Interviewer: A lone phenylalanine sits among leucines and charged side chains at this site on a zinc finger DksA/TraR C4-type domain-containing protein from Candidatus Moranbacteria.

The target sequence is: MSLTQEQLEHFKQKLLAEKSRLEDELSRFARKDESGDYHTEFPEDIGSRNDENASEVEEYADNLALEQSLEGQLREVNDALARIEKGTYGVCEKTGREIPLERLEAYPAARTVVDA

The starting minibinder, 68 residues long, is: SAIAALLRARDAIDELYDRLVREIDAEPDEDARARRRKQRDLRRLLRLRIAAEQMLQEQIDEAIRRAQ

This is the structural model for those sequences.
């Protein structure tokens, strides 16, 4: 069954709330550049000791991985909002089948049915 | 239902992490060492939440599969 306008608005609001949460999390340890891209800042207290340098490099790598994970999630949320705007939301992009409401309720950004 | 129970668990985890973030945010951070410690704790907490969400996502997917 196709989604009603009330259902679309419901999922849009869930996506907007998730977007806001992800943006808040990214802003805690990344800076948004003029193009709107986030990047991880290098720790301020670098290079006072060799063992501290190794620890700081590891921390930077961990922070970069976390930022990339959050950016990936944000991208998926934005893509789902775009699908709502385009009128293609709720259709599995691999099979063309409707995505069950239970899955959209759990994952409003879902692109596919389970196991597609 | 299994799906509803898992969604409630996810909501409970989200509430717990939100509370812990607020508690860390409220800690004094007047010097650079305290600020770095605070930021490290916030990042660790966020990583734990993401890992928990991924684990729950796998369980929710299985529950949805079984309901189909």

How do they meet?

Designer: Mostly through the binder's second helix. Its Arg43 and Leu46 lie against that phenylalanine, target Phe29, while its far end reaches target Arg103, Tyr107 and Val114. Every structure and outcome here is a computed prediction, with nothing measured in a lab. Each variant is made from the best design so far, the template.

Interviewer: Does V21E make this a weaker binder?

Designer: No, predicted binding is about unchanged, so the template stays. Val21, on the binder's first helix, only grazes target Arg28. Glutamate forms a salt bridge with it but also sits near the negative target Glu25, and binder Gln57 loses its hold on target Tyr107. The gain and the costs may cancel.

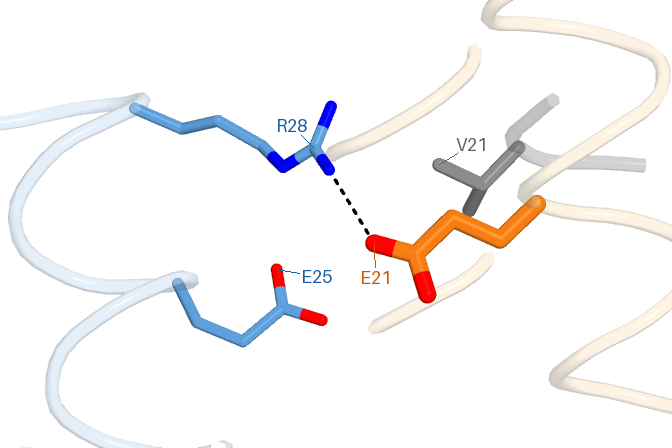
V21E beside target Glu25 and Arg28, with the old side chain gray, the new one orange and target residues blue. Dashes in these pictures mark polar contacts in a single prediction; a bond that most other predictions lack is treated as absent in the text.

Interviewer: Would it bind better or worse after Q57R?

Designer: Better, by prediction, and this becomes the template. On the second helix, arginine keeps glutamine's packing against target Tyr107 but drops the backbone hydrogen bond. The benefit may be indirect, since binder Arg10 gains a hydrogen bond to the backbone of target Glu105, and binder Arg47 to target Asn63.

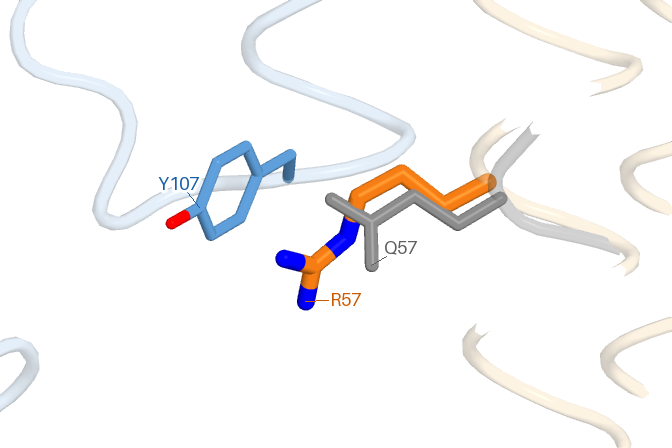
Q57R beside target Tyr107.

Interviewer: Does I60F impair binding?

Designer: No, modelled binding is left intact. Ile60, on the binder's second helix, rests against target Ala106, and the larger ring reaches target Tyr107 too. That extra contact brings no evident advantage, so isoleucine stays.

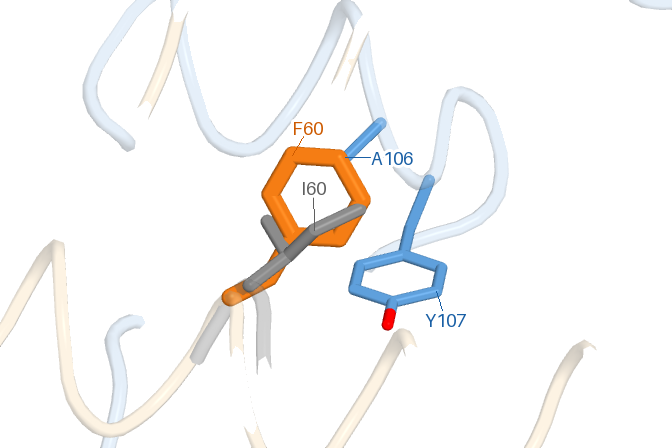
I60F with target Ala106 and Tyr107.

Interviewer: What are V21Q, R47V and I64T together likely to do?

Designer: Likely diminish binding, with a large predicted drop. Binder Gln21 leans on target Arg28, but Val47 gives up arginine's contacts with target Asp62, Asn63 and Leu66. Binder Thr64 only brushes target Pro100, where isoleucine lies against target Glu102, Arg103 and Val114. The whole binder also shifts. Either loss could matter, and this variant cannot separate them.

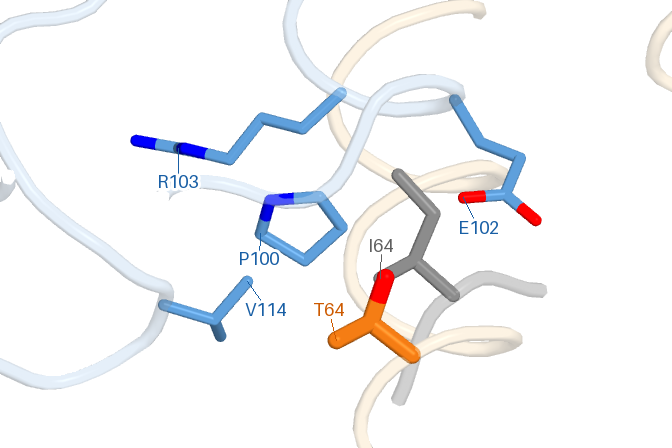
I64T among target Pro100, Glu102, Arg103 and Val114.

Interviewer: Is it a worse binder than the template after I64R alone?

Designer: Yes, it is predicted to bind far worse. Near the end of the second helix, arginine touches target Pro100 and abandons target Glu102, Arg103 and Val114. That patch seems to suit a hydrophobic side chain, which can cover the valine and the carbon stems of its charged neighbours.

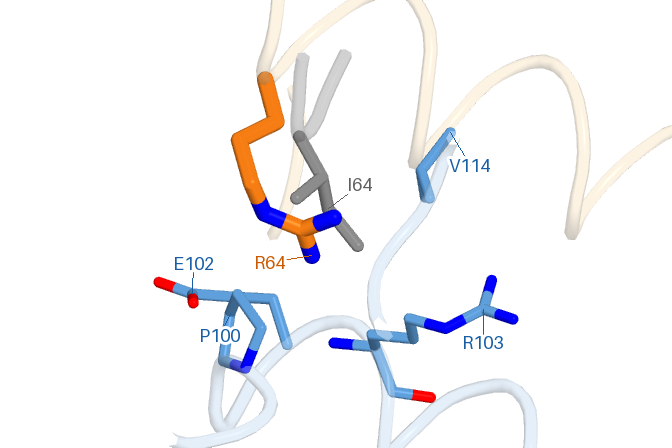
I64R among target Pro100, Glu102, Arg103 and Val114.

Interviewer: Does the variant with L46D, E53D and R57Q still hold on as well?

Designer: No, it is expected to hold on far less well, and it has no reliable placement from which to read contacts. In the template, binder Leu46 nestles among target Glu25, Phe29, Leu66 and Leu70, an unfriendly setting for a negative charge. But the variant also shortens binder Glu53 near target Arg21 and undoes Q57R, so the blame may be shared.

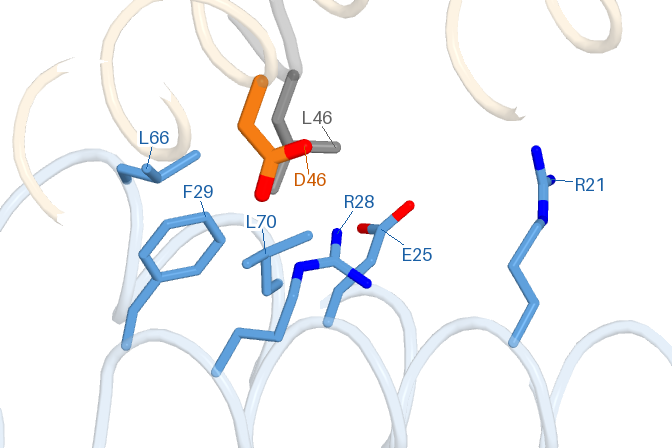
L46D with target Arg21, Glu25, Arg28, Phe29, Leu66 and Leu70.

Interviewer: Do R43I, L46M and I60V weaken the binder?

Designer: Yes, greatly, in the prediction, and again its position is uncertain. Isoleucine cannot reproduce binder Arg43's salt bridge to target Glu59 or its hydrogen bond to target Asn63. That is a plausible cause, though the other edits could disturb packing at target Phe29 and Ala106.

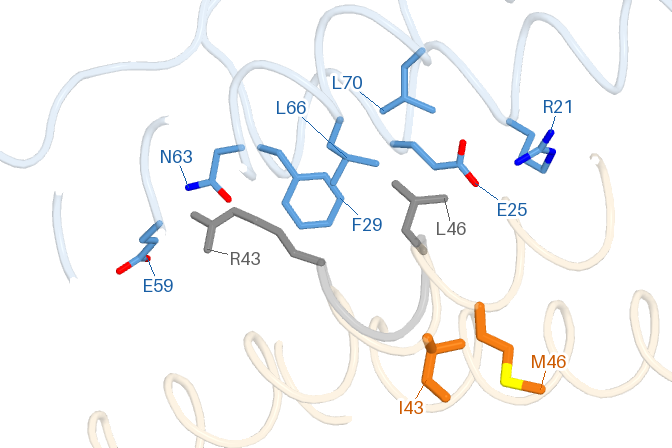
L46M and R43I laid onto the template's pose, near target Phe29, Glu59, Asn63 and Leu66.

Interviewer: Would binding be better or worse after L42Y?

Designer: Neither, it is expected to be similar. Leu42, on the binder's second helix, touches target Phe29, whereas tyrosine lies against target Arg28. It looks like an even trade, and the template keeps leucine.

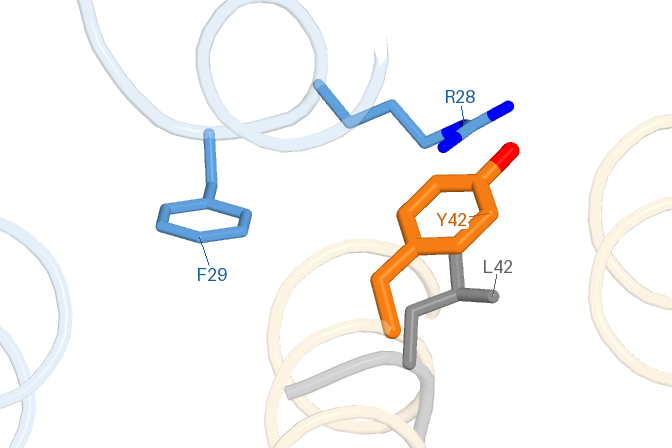
L42Y beside target Arg28 and Phe29.

Interviewer: Do R10Y, R40P and L42V impair binding?

Designer: Yes, computed binding is impaired. Binder Arg10 hydrogen-bonds to the backbone of target Glu105 and Ala106, while tyrosine bonds to target Arg21 in a shifted pose. Binder Val42 lacks leucine's contact with target Phe29. Binder position 40 has no lasting contact either way, but proline could strain the second helix. Any of these might contribute.

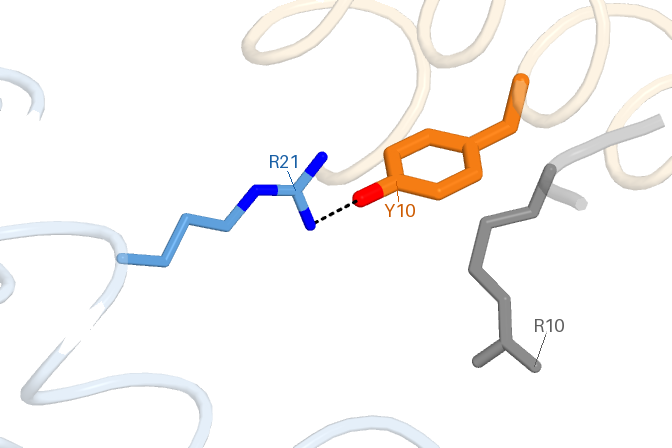
R10Y near target Arg21, with the old binder laid onto the new pose.

Interviewer: What's R65L likely to do to binding?

Designer: Likely nothing, according to the prediction. At the end of the second helix, a salt bridge to target Asp115 gives way to hydrophobic contact with target Val114, which may compensate. Arginine stays.

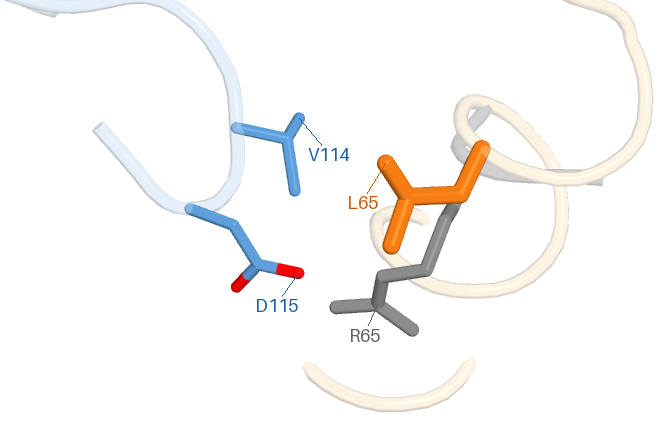
R65L beside target Val114 and Asp115.

Interviewer: Is the binder worse than the template after D61H?

Designer: Yes, it is predicted to bind worse. Asp61, on the binder's second helix, forms a salt bridge with target Arg103 and touches target Val114. Histidine, bulkier and without the negative charge, keeps only the valine contact.

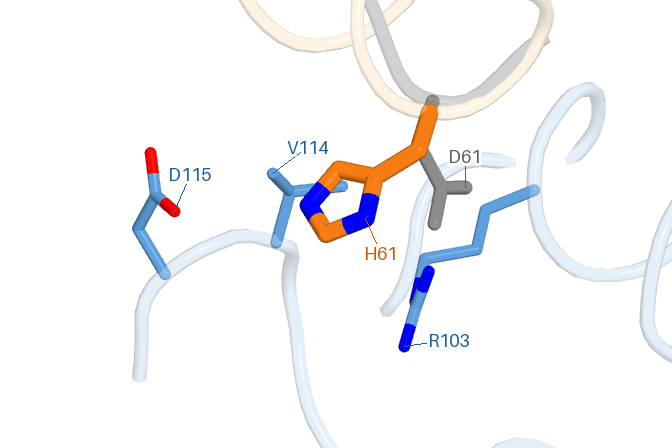
D61H with target Arg103, Val114 and Asp115.

Interviewer: Does the D61S variant hold on as well as the template?

Designer: Yes, about as well in the model, though aspartate stays. Serine also keeps target Val114 and loses the bridge to target Arg103, so that loss alone cannot explain the histidine result. Perhaps a small side chain fits here more easily than a ring.

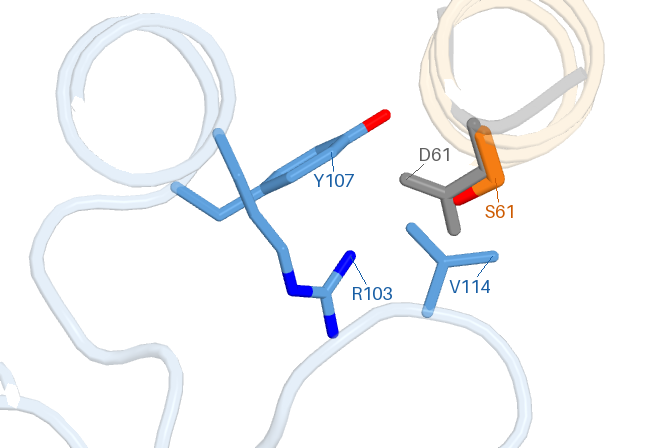
D61S with target Arg103, Tyr107 and Val114.

Interviewer: Do L46A, R57H and I64W make it a weaker binder?

Designer: No, predicted binding is about the same, and none is carried forward. Binder Ala46 still touches target Phe29 and Leu66 but no longer Glu25 or Leu70. Binder His57 keeps the packing against target Tyr107 and adds a backbone hydrogen bond, and binder Trp64 covers target Pro100, Glu102 and Val114. Tryptophan fits the idea of a hydrophobic preference there, although gains could be masking losses.

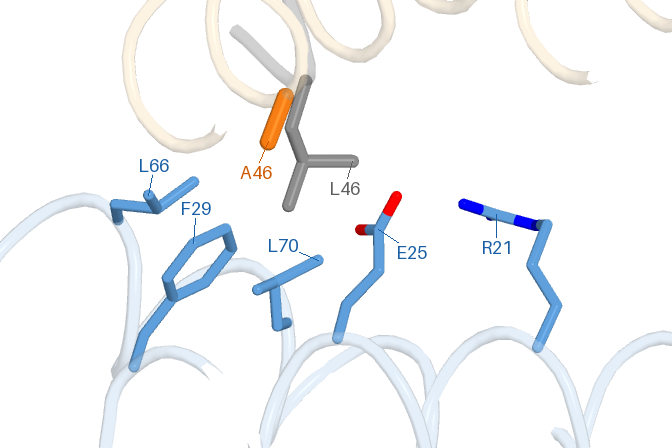
L46A with target Arg21, Glu25, Phe29, Leu66 and Leu70.

Interviewer: Would it bind better or worse after Q39E?

Designer: Neither, the prediction is similar, so the template stands. Gln39, on the binder's second helix, hydrogen-bonds to the backbone of target Arg28 and rests on target Phe29. Glutamate keeps only the packing, which suggests that the hydrogen bond is dispensable.

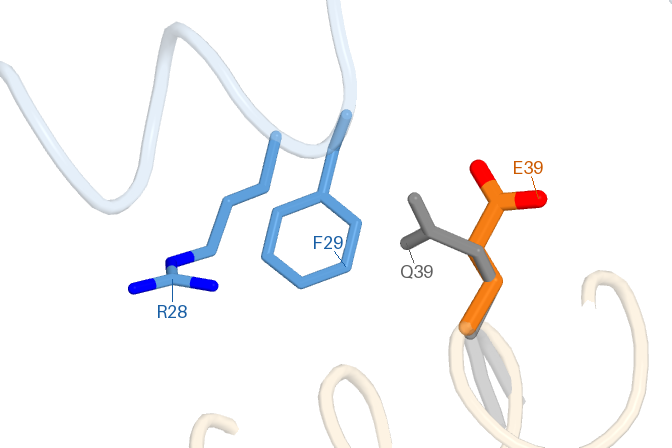
Q39E beside target Arg28 and Phe29.

Interviewer: Does D14S impair binding?

Designer: No, it improves predicted binding and joins the template. Neither side chain at this first-helix position touches the target consistently. Elsewhere, binder Asp61 gains a hydrogen bond to target Tyr107, while binder Tyr17 and Arg49 lose polar links to target Glu25. The contacts don't clearly explain the gain.

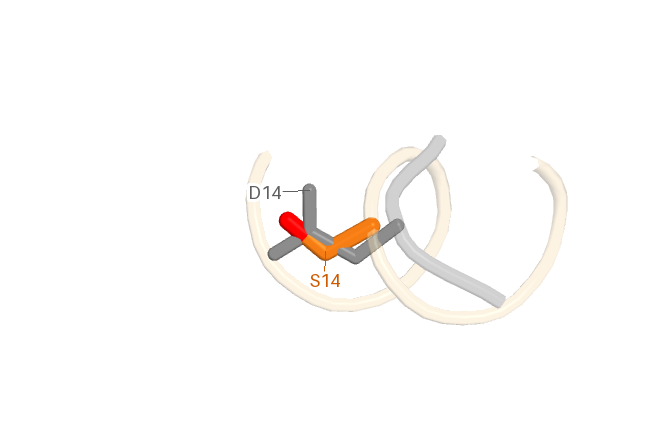
D14S, with no target residue close enough to draw.

Interviewer: What's E53D by itself likely to do?

Designer: Likely diminish binding, the model says. Glu53, on the binder's second helix, just reaches target Arg21, and the shorter aspartate makes no stable contact. Reach may matter, but binder Leu7 and Arg10 also lose their contacts with target Glu105, so the cause may not be purely local.

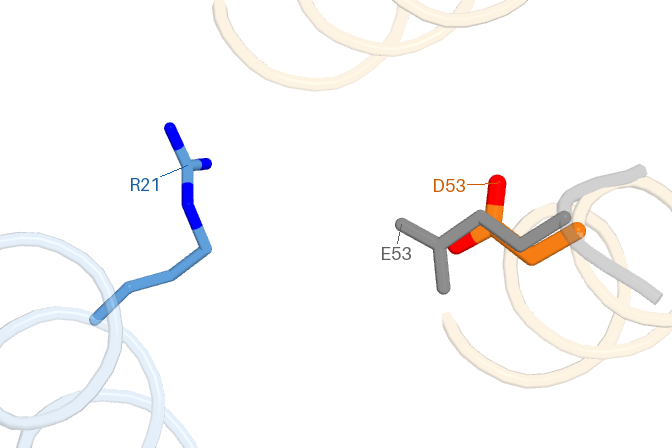
E53D near target Arg21.

Interviewer: Is it a worse binder after Q39I?

Designer: No, it is predicted to bind better, and this is the new template. Isoleucine gives up the hydrogen bond to target Arg28 and stays against target Phe29, whose ring plausibly prefers it to glutamine or glutamate. Binder Tyr17 and Val21 also settle against target Glu25 and Arg28, and binder Arg40 pairs with target Glu59, while the start of the first helix loses contacts.

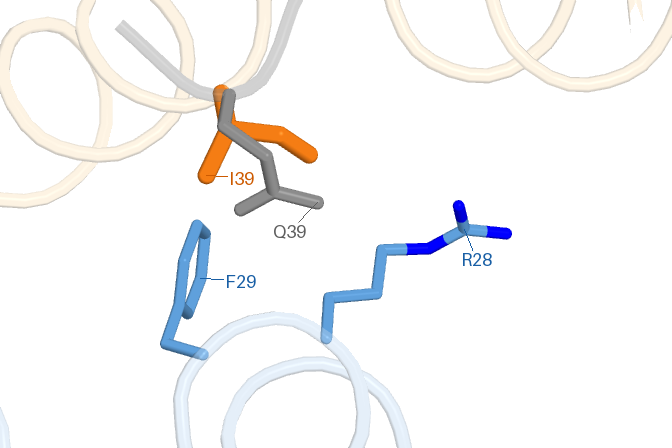
Q39I beside target Arg28 and Phe29.

Interviewer: Does the variant with E27D, L46V and A51V still hold on as well?

Designer: Yes, and even better by prediction, so all three are kept. Binder Val46 touches target Glu25 and Phe29 as leucine does, but trades target Leu66 for Leu70. Binder Arg43 gains a hydrogen bond to the backbone of target Phe29. Binder positions 27, in the loop, and 51, on the second helix, have no persistent target contact before or after, yet no single edit can take the credit.

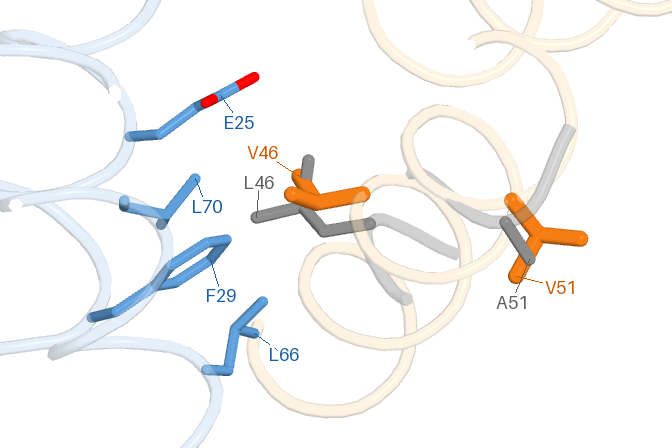
L46V and A51V with target Glu25, Phe29, Leu66 and Leu70.

Interviewer: Which design is best overall?

Designer: That one, carrying D14S, E27D, Q39I, L46V, A51V and Q57R. It is predicted to bind far better than the start, with a confidently modelled interface.

Its sequence is: SAIAALLRARDAISELYDRLVREIDADPDEDARARRRKIRDLRRLVRLRIVAEQMLREQIDEAIRRAQ

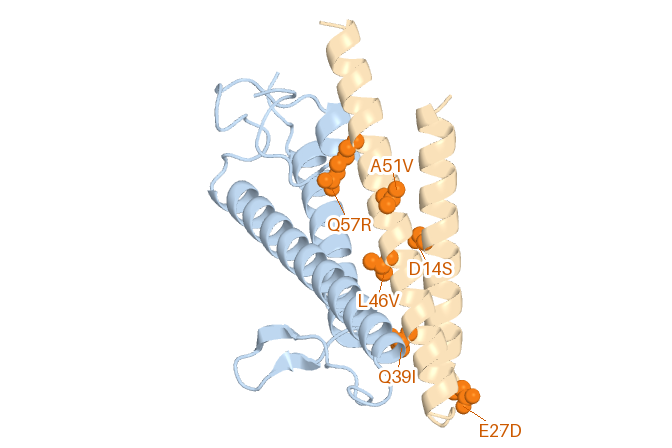
The whole final complex, with the target pale blue, the binder pale orange and side chains that differ from the start as orange spheres.

Interviewer: What does this target want from a binder?

Designer: The predictions favor a helix that covers two patches. Around target Phe29, Leu66 and Leu70, they favor hydrophobic side chains at binder positions 42 and 46, flanked by binder Arg43 and Arg47, which both pack and hydrogen-bond. Isoleucine is favored at binder position 39, though its direct contact does not persist in the final model. Around target Arg103, Tyr107 and Val114, they favor arginine at binder position 57, hydrophobic residues at 60 and 64, and a small residue such as aspartate or serine at 61. Elsewhere on the binder, glutamate at 53 reaches target Arg21, and serine is preferred to aspartate at 14.

They argue against arginine at binder position 64, histidine at 61 and aspartate at 53. Less certainly, because these edits come only in combinations, they discourage a negative charge at 46, proline at 40, and removing binder Arg10, Arg43 or Arg47.